Side-chain substitutions in a minibinder against bacterial BolA

Target, the cell division protein BolA: MNPAADNPRMARIQAMLTQALAPTRLELVDDSHRHAGHAGARQGGHFTLRIAAPGFAGKRPLECHRMIYAALGELMQTDIHALSIDLLPDAAVDLE

Starting minibinder, 81 residues: MPPVLLRSEEEARAMARRVWRALLRYVRARGYRPLSPRKQEKIAHMIFLVAREYERAGQAVDREDFEAEVEYFGSVWKAWE

Co-folded model of the target and the binder:
Amino acid sequence: MNPAADNPRMARIQAMLTQALAPTRLELVDDSHRHAGHAGARQGGHFTLRIAAPGFAGKRPLECHRMIYAALGELMQTDIHALSIDLLPDAAVDLE
Amino acid sequence: MPPVLLRSEEEARAMARRVWRALLRYVRARGYRPLSPRKQEKIAHMIFLVAREYERAGQAVDREDFEAEVEYFGSVWKAWE
Repeated sequence: MNPAADNPRMARIQAMLTQALAPTRLELVDDSHRHAGHAGARQGGHFTLRIAAPGFAGKRPLECHRMIYAALGELMQTDIHALSIDLLPDAAVDLE
Repeated sequence: MPPVLLRSEEEARAMARRVWRALLRYVRARGYRPLSPRKQEKIAHMIFLVAREYERAGQAVDREDFEAEVEYFGSVWKAWE
């Protein structure tokens, strides 16, 4: 059980990315708390994604972003209002 | 076009605006339906993030990159219309 299991939107995003990309590093932050305290209404959440995956190796930046967006599919329209992406180096710093 | 190295957030934003303008031409030429302002803002933000990744990676945007970006986001536009 990771913290994302208590946030269904987070869990869904994490599951889709894991299934499609098999990331070696995945950090997802839900910044949607600003959503609850502001005067305007927005549907979906704001997320920051930090990610490394084997499929990114040798790819140009557009291709890496395309792979992320394809993995998320419909979530980009329903659950994610804004997504910040940070492509991490695929270092073996966090070995299991 | 010659490869463009992006050295700042402002240069990434300028490149994103170039891609956006080309995307609008691409969409018009194909008769795609207009997207809502909210959906357009999302696509524009995605374009900007790609440009920032080129900047952070120190990788120039060449003609092939630029054209691929327009084509990809054109497909996103079509899927979201």

The site on BolA combines a helical face (Pro61, Leu62, His65, Arg66, Tyr69, Met76, Gln77), strand residues (His46 and Ala82 through Leu87) and loop residues such as Gln43, Arg60, Ile80 and His81. The binder lays helix 2 across this surface, with helix 3 covering more of the helical face. All structures and outcomes here are predictions from a structural model, and none has been checked by experiment. Each mutant is made from, and compared with, the template, meaning the best design up to that point.

1. Y54V, in helix 2, ranks far worse than the starting design. The binder's Tyr54 rests against BolA Pro61, and with valine the model cannot place the binder reliably. A short, branched side chain may fail to reach the proline, though there are no dependable new contacts to check this against.

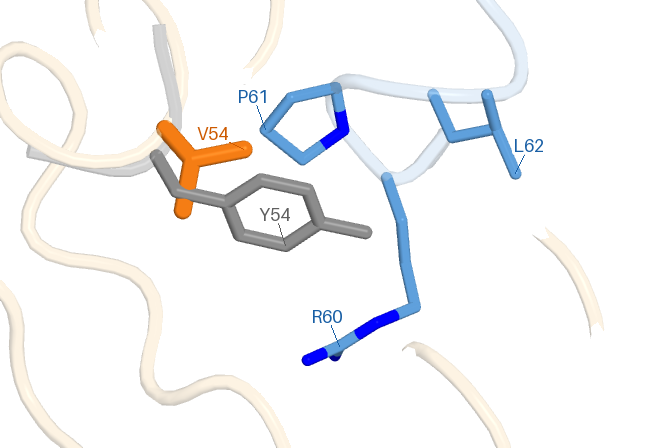
Y54V overlaid on the template's pose near BolA Arg60, Pro61 and Leu62, with the old side chain gray, the new one orange and target residues blue. Only one of the repeated predictions is pictured each time, with dashes for its possible hydrogen bonds; the text goes by what most predictions agree on, which may be fewer bonds.

2. E69I, in helix 3, improves predicted binding and enters the template. Both side chains lie against BolA Leu62, but isoleucine probably suits that nonpolar neighbor better than a carboxylate does. Binder Tyr72 now also reaches that leucine and binder Leu49 meets BolA Ser84, while the backbone of binder Ala60 loses its hydrogen bond to BolA Arg60.

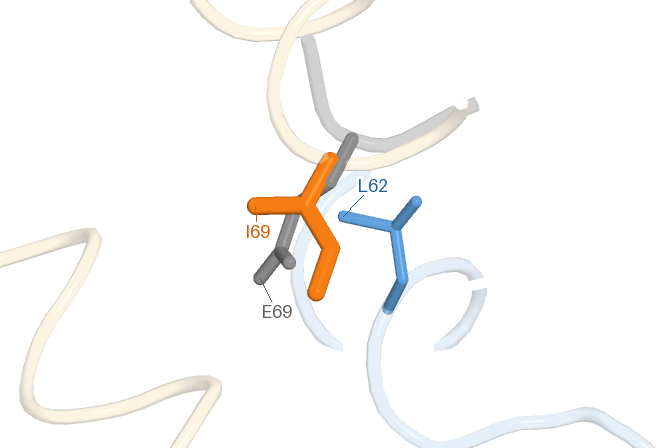
E69I beside BolA Leu62.

3. Y72N, in helix 3, is expected to hurt badly and is dropped. The tyrosine spans BolA Leu62, Arg66 and Tyr69, whereas asparagine reaches only the first two. Binder Glu53 also loses contact with BolA His65. The likely cost is leaving the target's Tyr69 less covered while gaining nothing in exchange.

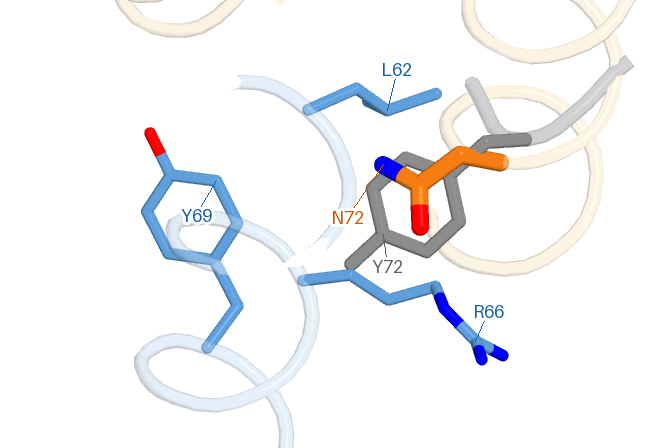
Y72N with BolA Leu62, Arg66 and Tyr69.

4. H45Y/L49E, both in helix 2, ranks better and becomes the template. Tyr45 keeps the histidine's contact with BolA Ala82, adds the target's Leu83 and hydrogen-bonds to its Ser84. Glu49 lies against that serine as leucine does, but also accepts a hydrogen bond from the backbone of BolA Ile85. Binder Lys42 gains a bond to the backbone of BolA Gln77. This mutant alone cannot show which substitution matters.

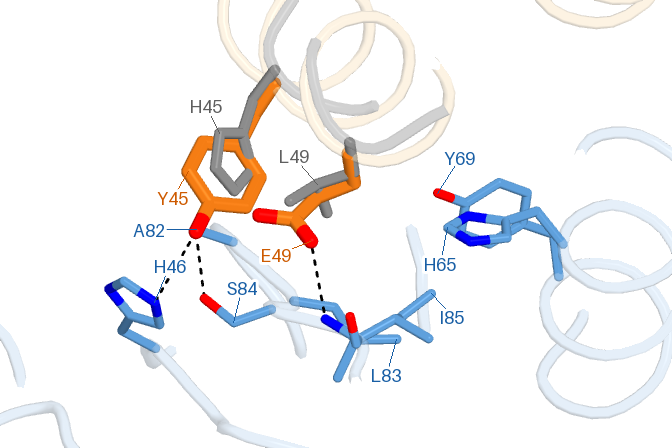
H45Y/L49E with BolA residues including Ala82, Leu83, Ser84 and Ile85.

5. K42R/E53Y, both in helix 2, sharply reduces predicted binding, so the template stays. Lys42 hydrogen-bonds to the backbone at BolA Met76, Gln77 and Ile80 and leans on BolA His81; arginine retains only the Gln77 bond. Tyr53 touches BolA Pro61, His65 and Leu87 just as glutamate does, but binder Val50 comes away from BolA Leu62. Lysine's compact ammonium group may fit the carbonyl cluster better, although the bulk at 53 could also be responsible.

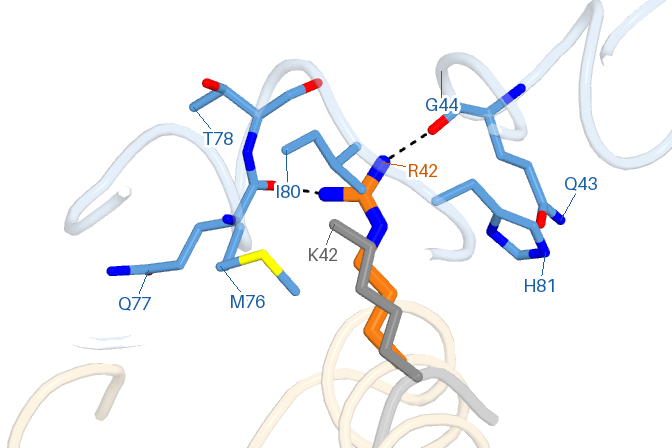
K42R with BolA residues including Met76, Gln77, Ile80 and His81.

6. Y45H leaves predicted binding essentially unchanged, and Tyr45 stays. Histidine still touches BolA Ala82 and trades the hydrogen bond to BolA Ser84 for one to the backbone of BolA Leu83. Because this reversion keeps Glu49, it points to L49E as the main source of the gain in mutant 4.

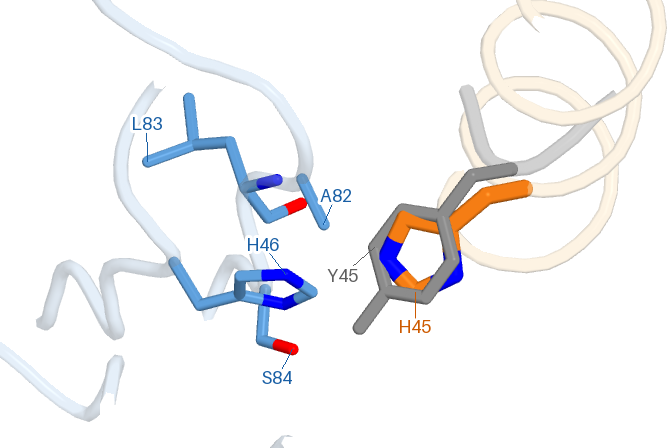
Y45H with BolA His46, Ala82, Leu83 and Ser84.

7. R38S, in helix 2, ranks about level with the template and is not kept. Arginine lies against BolA His81, while serine instead hydrogen-bonds to BolA Gln43. This end of the interface does not seem to need a long, positive side chain.

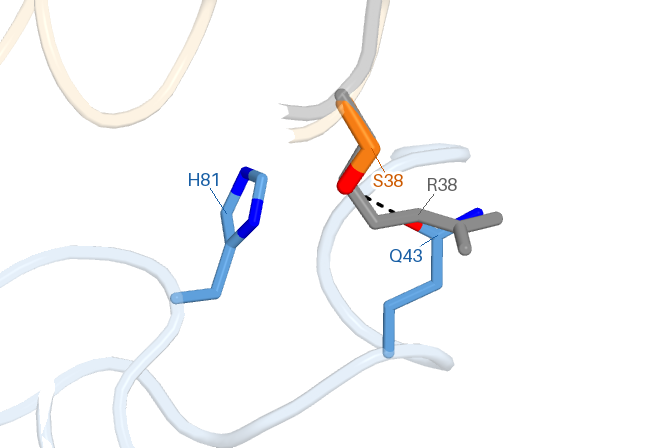
R38S with BolA Gln43 and His81.

8. Y54F makes no clear difference to predicted binding, so tyrosine remains. Phenylalanine preserves the contact with BolA Pro61. Taken with Y54V, this suggests that the ring matters and the hydroxyl is dispensable, in line with the common stacking of aromatic rings on proline.

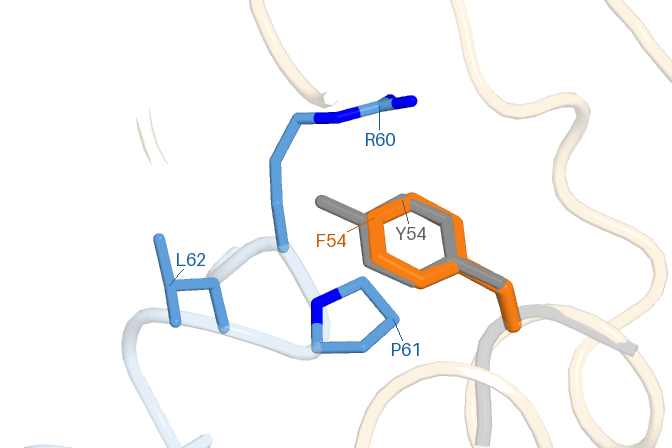
Y54F near BolA Arg60, Pro61 and Leu62.

9. E53S is more likely to bind, by the model, and becomes the template. Glutamate stretches across BolA Pro61, His65 and Leu87 without a hydrogen bond, whereas serine touches only His65 and bonds to it. Binder Tyr54 gains contact with BolA Leu62, and binder Arg38 with BolA Gln43. A small polar group plausibly satisfies the histidine without pressing a charge against nonpolar residues.

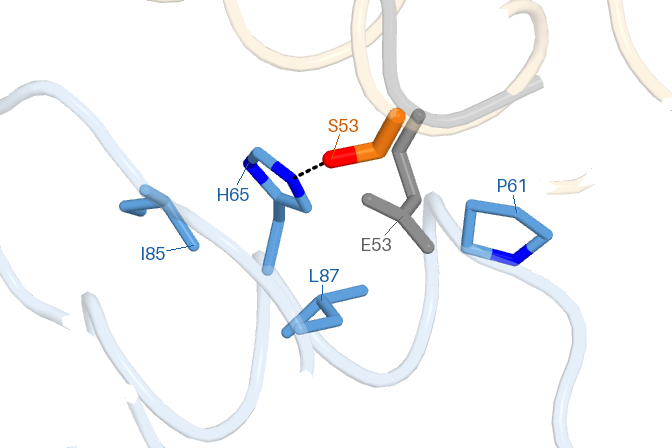
E53S with BolA Pro61, His65, Ile85 and Leu87.

10. K39E, in helix 2, is predicted to be neutral and is left out. Either side chain only grazes BolA Gln77, which may be why even a charge reversal matters so little.

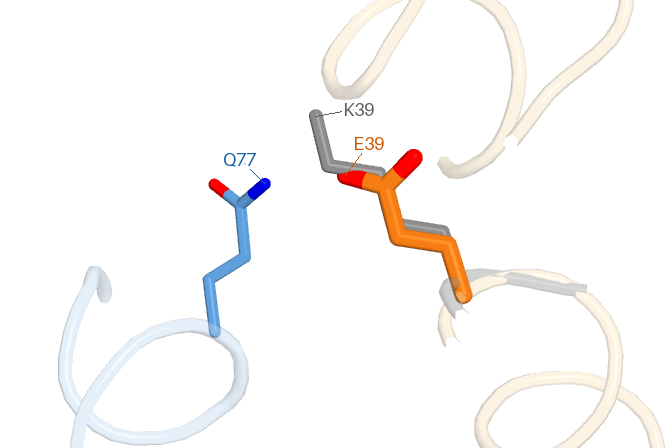
K39E near BolA Gln77.

11. Q59Y/S75G ranks about the same, and the template holds. In the binder loop, Gln59 touches BolA Arg60; tyrosine adds a hydrogen bond to it and reaches BolA Pro61. Position 75, in helix 3, has no lasting target contact either way. The contacts do not explain why the extra interactions bring no benefit.

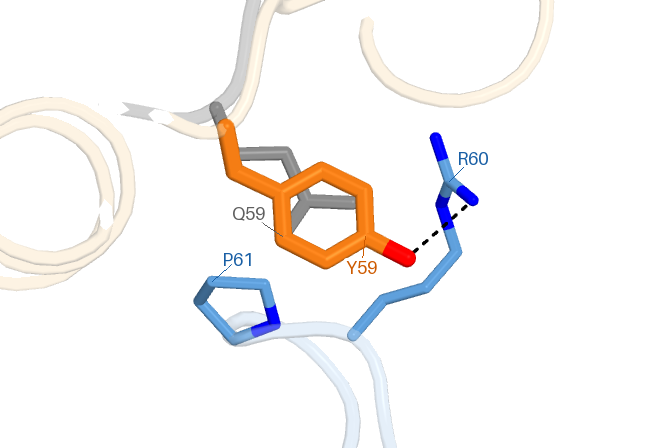
Q59Y with BolA Arg60 and Pro61.

12. M46W, in helix 2, is predicted to impair binding and is dropped. Both residues sit against BolA Tyr69 and Met76. Elsewhere, binder Tyr72 loses BolA Leu62, although binder Arg38 and Asp65 add contacts with BolA His81 and Arg60, respectively. Flexible methionine may fit here more easily than a rigid indole, but the contacts do not settle it.

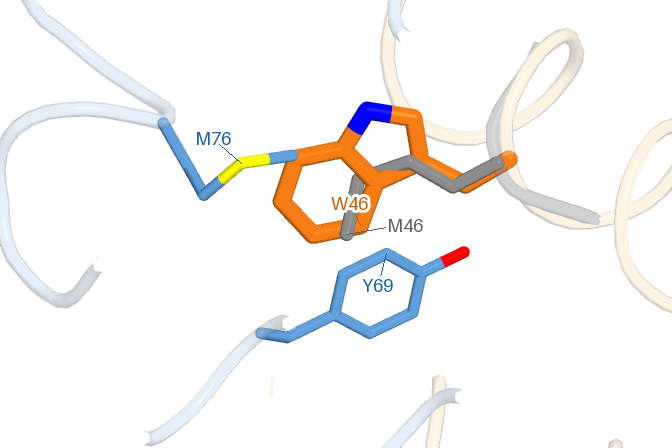
M46W with BolA Tyr69 and Met76.

13. Y45H, now on the Ser53 template, again has little predicted effect and is not adopted. Here tyrosine hydrogen-bonds to both BolA His46 and Ser84. Histidine gives up those bonds but stays on BolA Ala82 and bonds to the backbone of BolA Leu83, apparently a fair exchange.

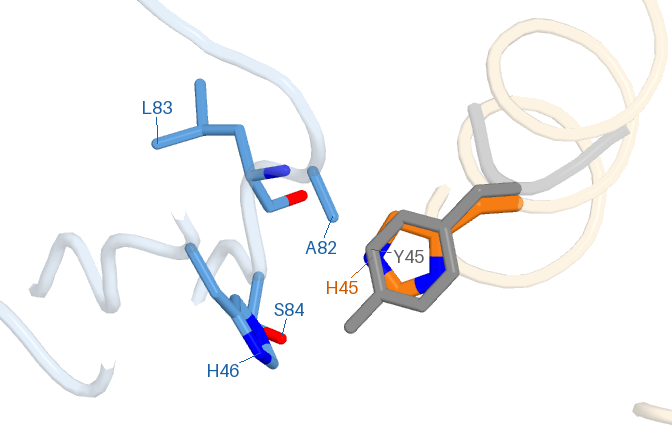
Y45H beside BolA His46, Ala82, Leu83 and Ser84.

14. S53L/Y54F is far less likely to bind, by the model, and is discarded. Leucine touches BolA Pro61, His65, Ile85 and Leu87 but cannot make serine's hydrogen bond to His65. Phe54 keeps BolA Pro61 and loses Leu62. Other binder residues gain packing, while binder Tyr45 loses its bond to BolA His46. Since Y54F alone is neutral on an earlier template, S53L is the likelier cause, perhaps by covering a histidine that has lost its polar partner.

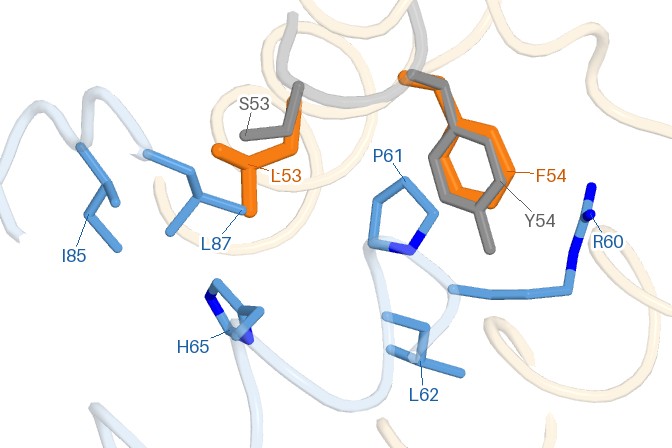
S53L/Y54F with BolA residues including Pro61, Leu62, His65, Ile85 and Leu87.

15. R38L/Y72D leaves predicted binding about where it is, and neither substitution is kept. Leu38 touches BolA Gln43 as arginine does. Asp72 loses BolA Tyr69 but keeps the target's Leu62 and forms a salt bridge with its Arg66. Binder Phe73 now covers BolA Tyr69, and binder Trp80 reaches BolA Met76. These gains may offset the missing ring in a way that Y72N does not, though Y72D is not tested alone.

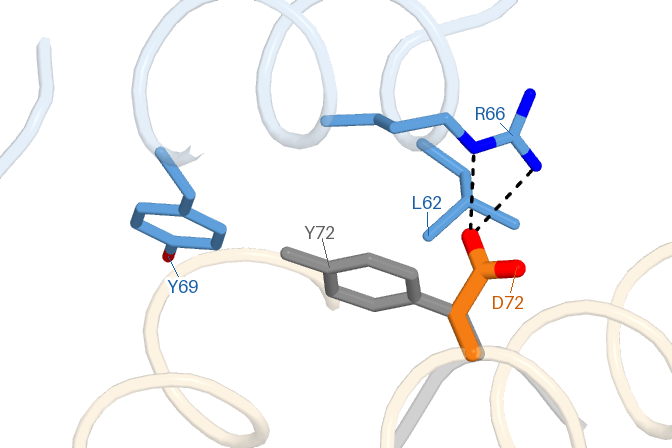
Y72D with BolA Leu62, Arg66 and Tyr69.

16. Q59E/V76I is expected neither to help nor to hurt, so the template stands. Glu59 turns glutamine's contact with BolA Arg60 into a salt bridge and touches BolA Pro61. Binder position 76, in helix 3, makes no consistent contact before or after. Binder Asp62 and Asp65 already pair with that arginine in the template, so another acid may add little.

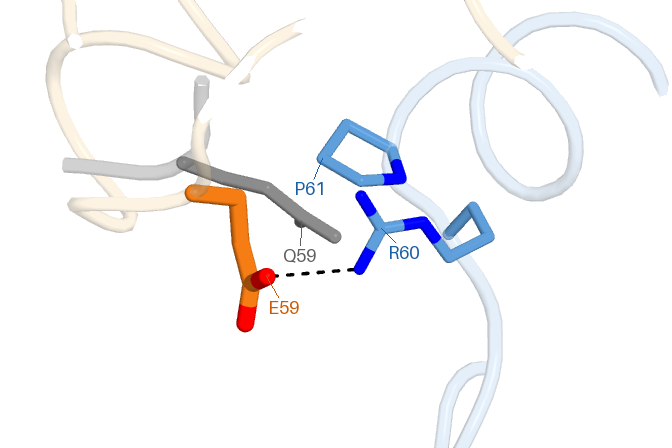
Q59E with BolA Arg60 and Pro61.

17. E49D ranks alongside the template, which keeps Glu49. Aspartate preserves the contact with BolA Ser84 and the bond to the BolA Ile85 backbone, and adds packing against the target's His65 and Ile85. Binder Tyr45 loses its hydrogen bonds. Either acid appears able to engage the strand.

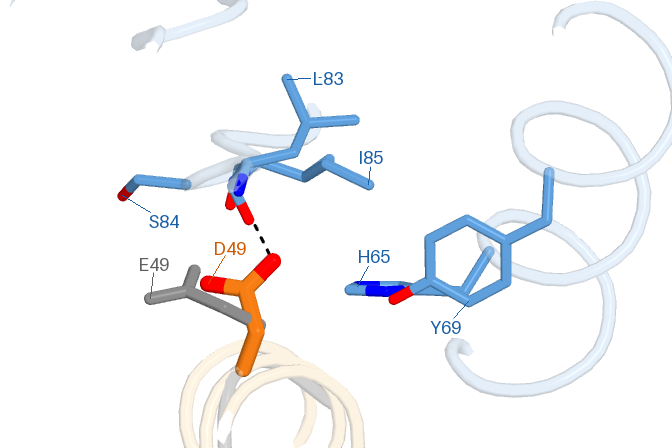
E49D with BolA His65, Tyr69, Leu83, Ser84 and Ile85.

18. D62L/W80Y leaves predicted binding roughly unchanged and is not carried forward. In the binder loop, leucine gives up the salt bridge to BolA Arg60 and only brushes that residue. In helix 3, Tyr80 rests on BolA Gln77 as tryptophan does. Among other shifts, binder Gln59 gains a hydrogen bond to BolA Arg60, which may partly compensate.

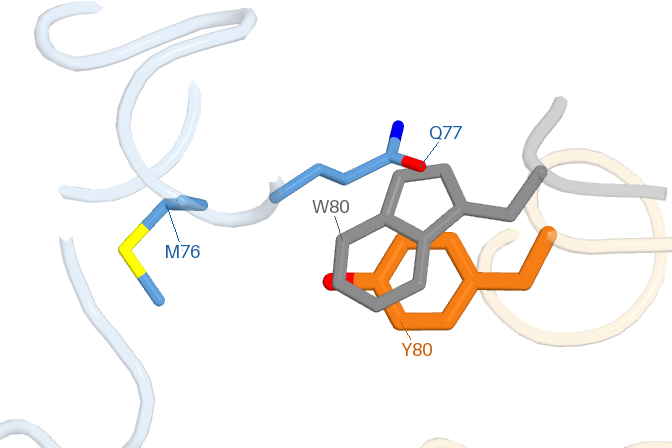
W80Y beside BolA Gln77.

The best design overall is mutant 9, which carries H45Y/L49E/E53S/E69I. It ranks far better than the start, and its interface is modelled with confidence.

Its sequence: MPPVLLRSEEEARAMARRVWRALLRYVRARGYRPLSPRKQEKIAYMIFEVARSYERAGQAVDREDFEAIVEYFGSVWKAWE

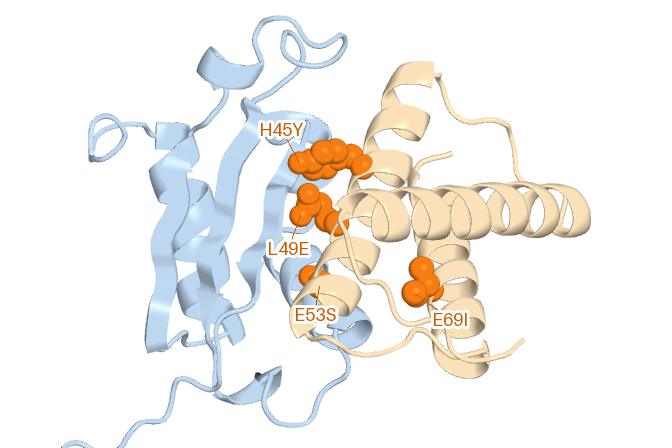
The final complex, with BolA pale blue, the binder pale orange and the side chains that differ from the start as orange spheres.

Against BolA, the predictions favor a helix 2 that combines well-placed polar groups with fitted nonpolar packing. The polar groups are an acid at 49 for the target's Ile85 backbone, a small hydrogen-bonding residue at 53 for its His65, and probably lysine at 42 for the backbone around its Met76 and Ile80. For packing, they favor methionine at 46 against BolA Tyr69 and Met76, and an aromatic ring at 54 on BolA Pro61. Helix 3 contributes isoleucine at 69 on BolA Leu62 and tyrosine at 72, where an aspartate paired with BolA Arg66 may also serve.

Binder position 45 accepts tyrosine or histidine, and positions 38, 39, 59, 62, 75, 76 and 80 tolerate the substitutions tried. The predictions disfavor valine at 54, asparagine at 72, tryptophan at 46 and, on the evidence of double mutants only, bulky residues at 53 and possibly arginine at 42. Extra contacts around BolA Arg60 bring no clear predicted gain.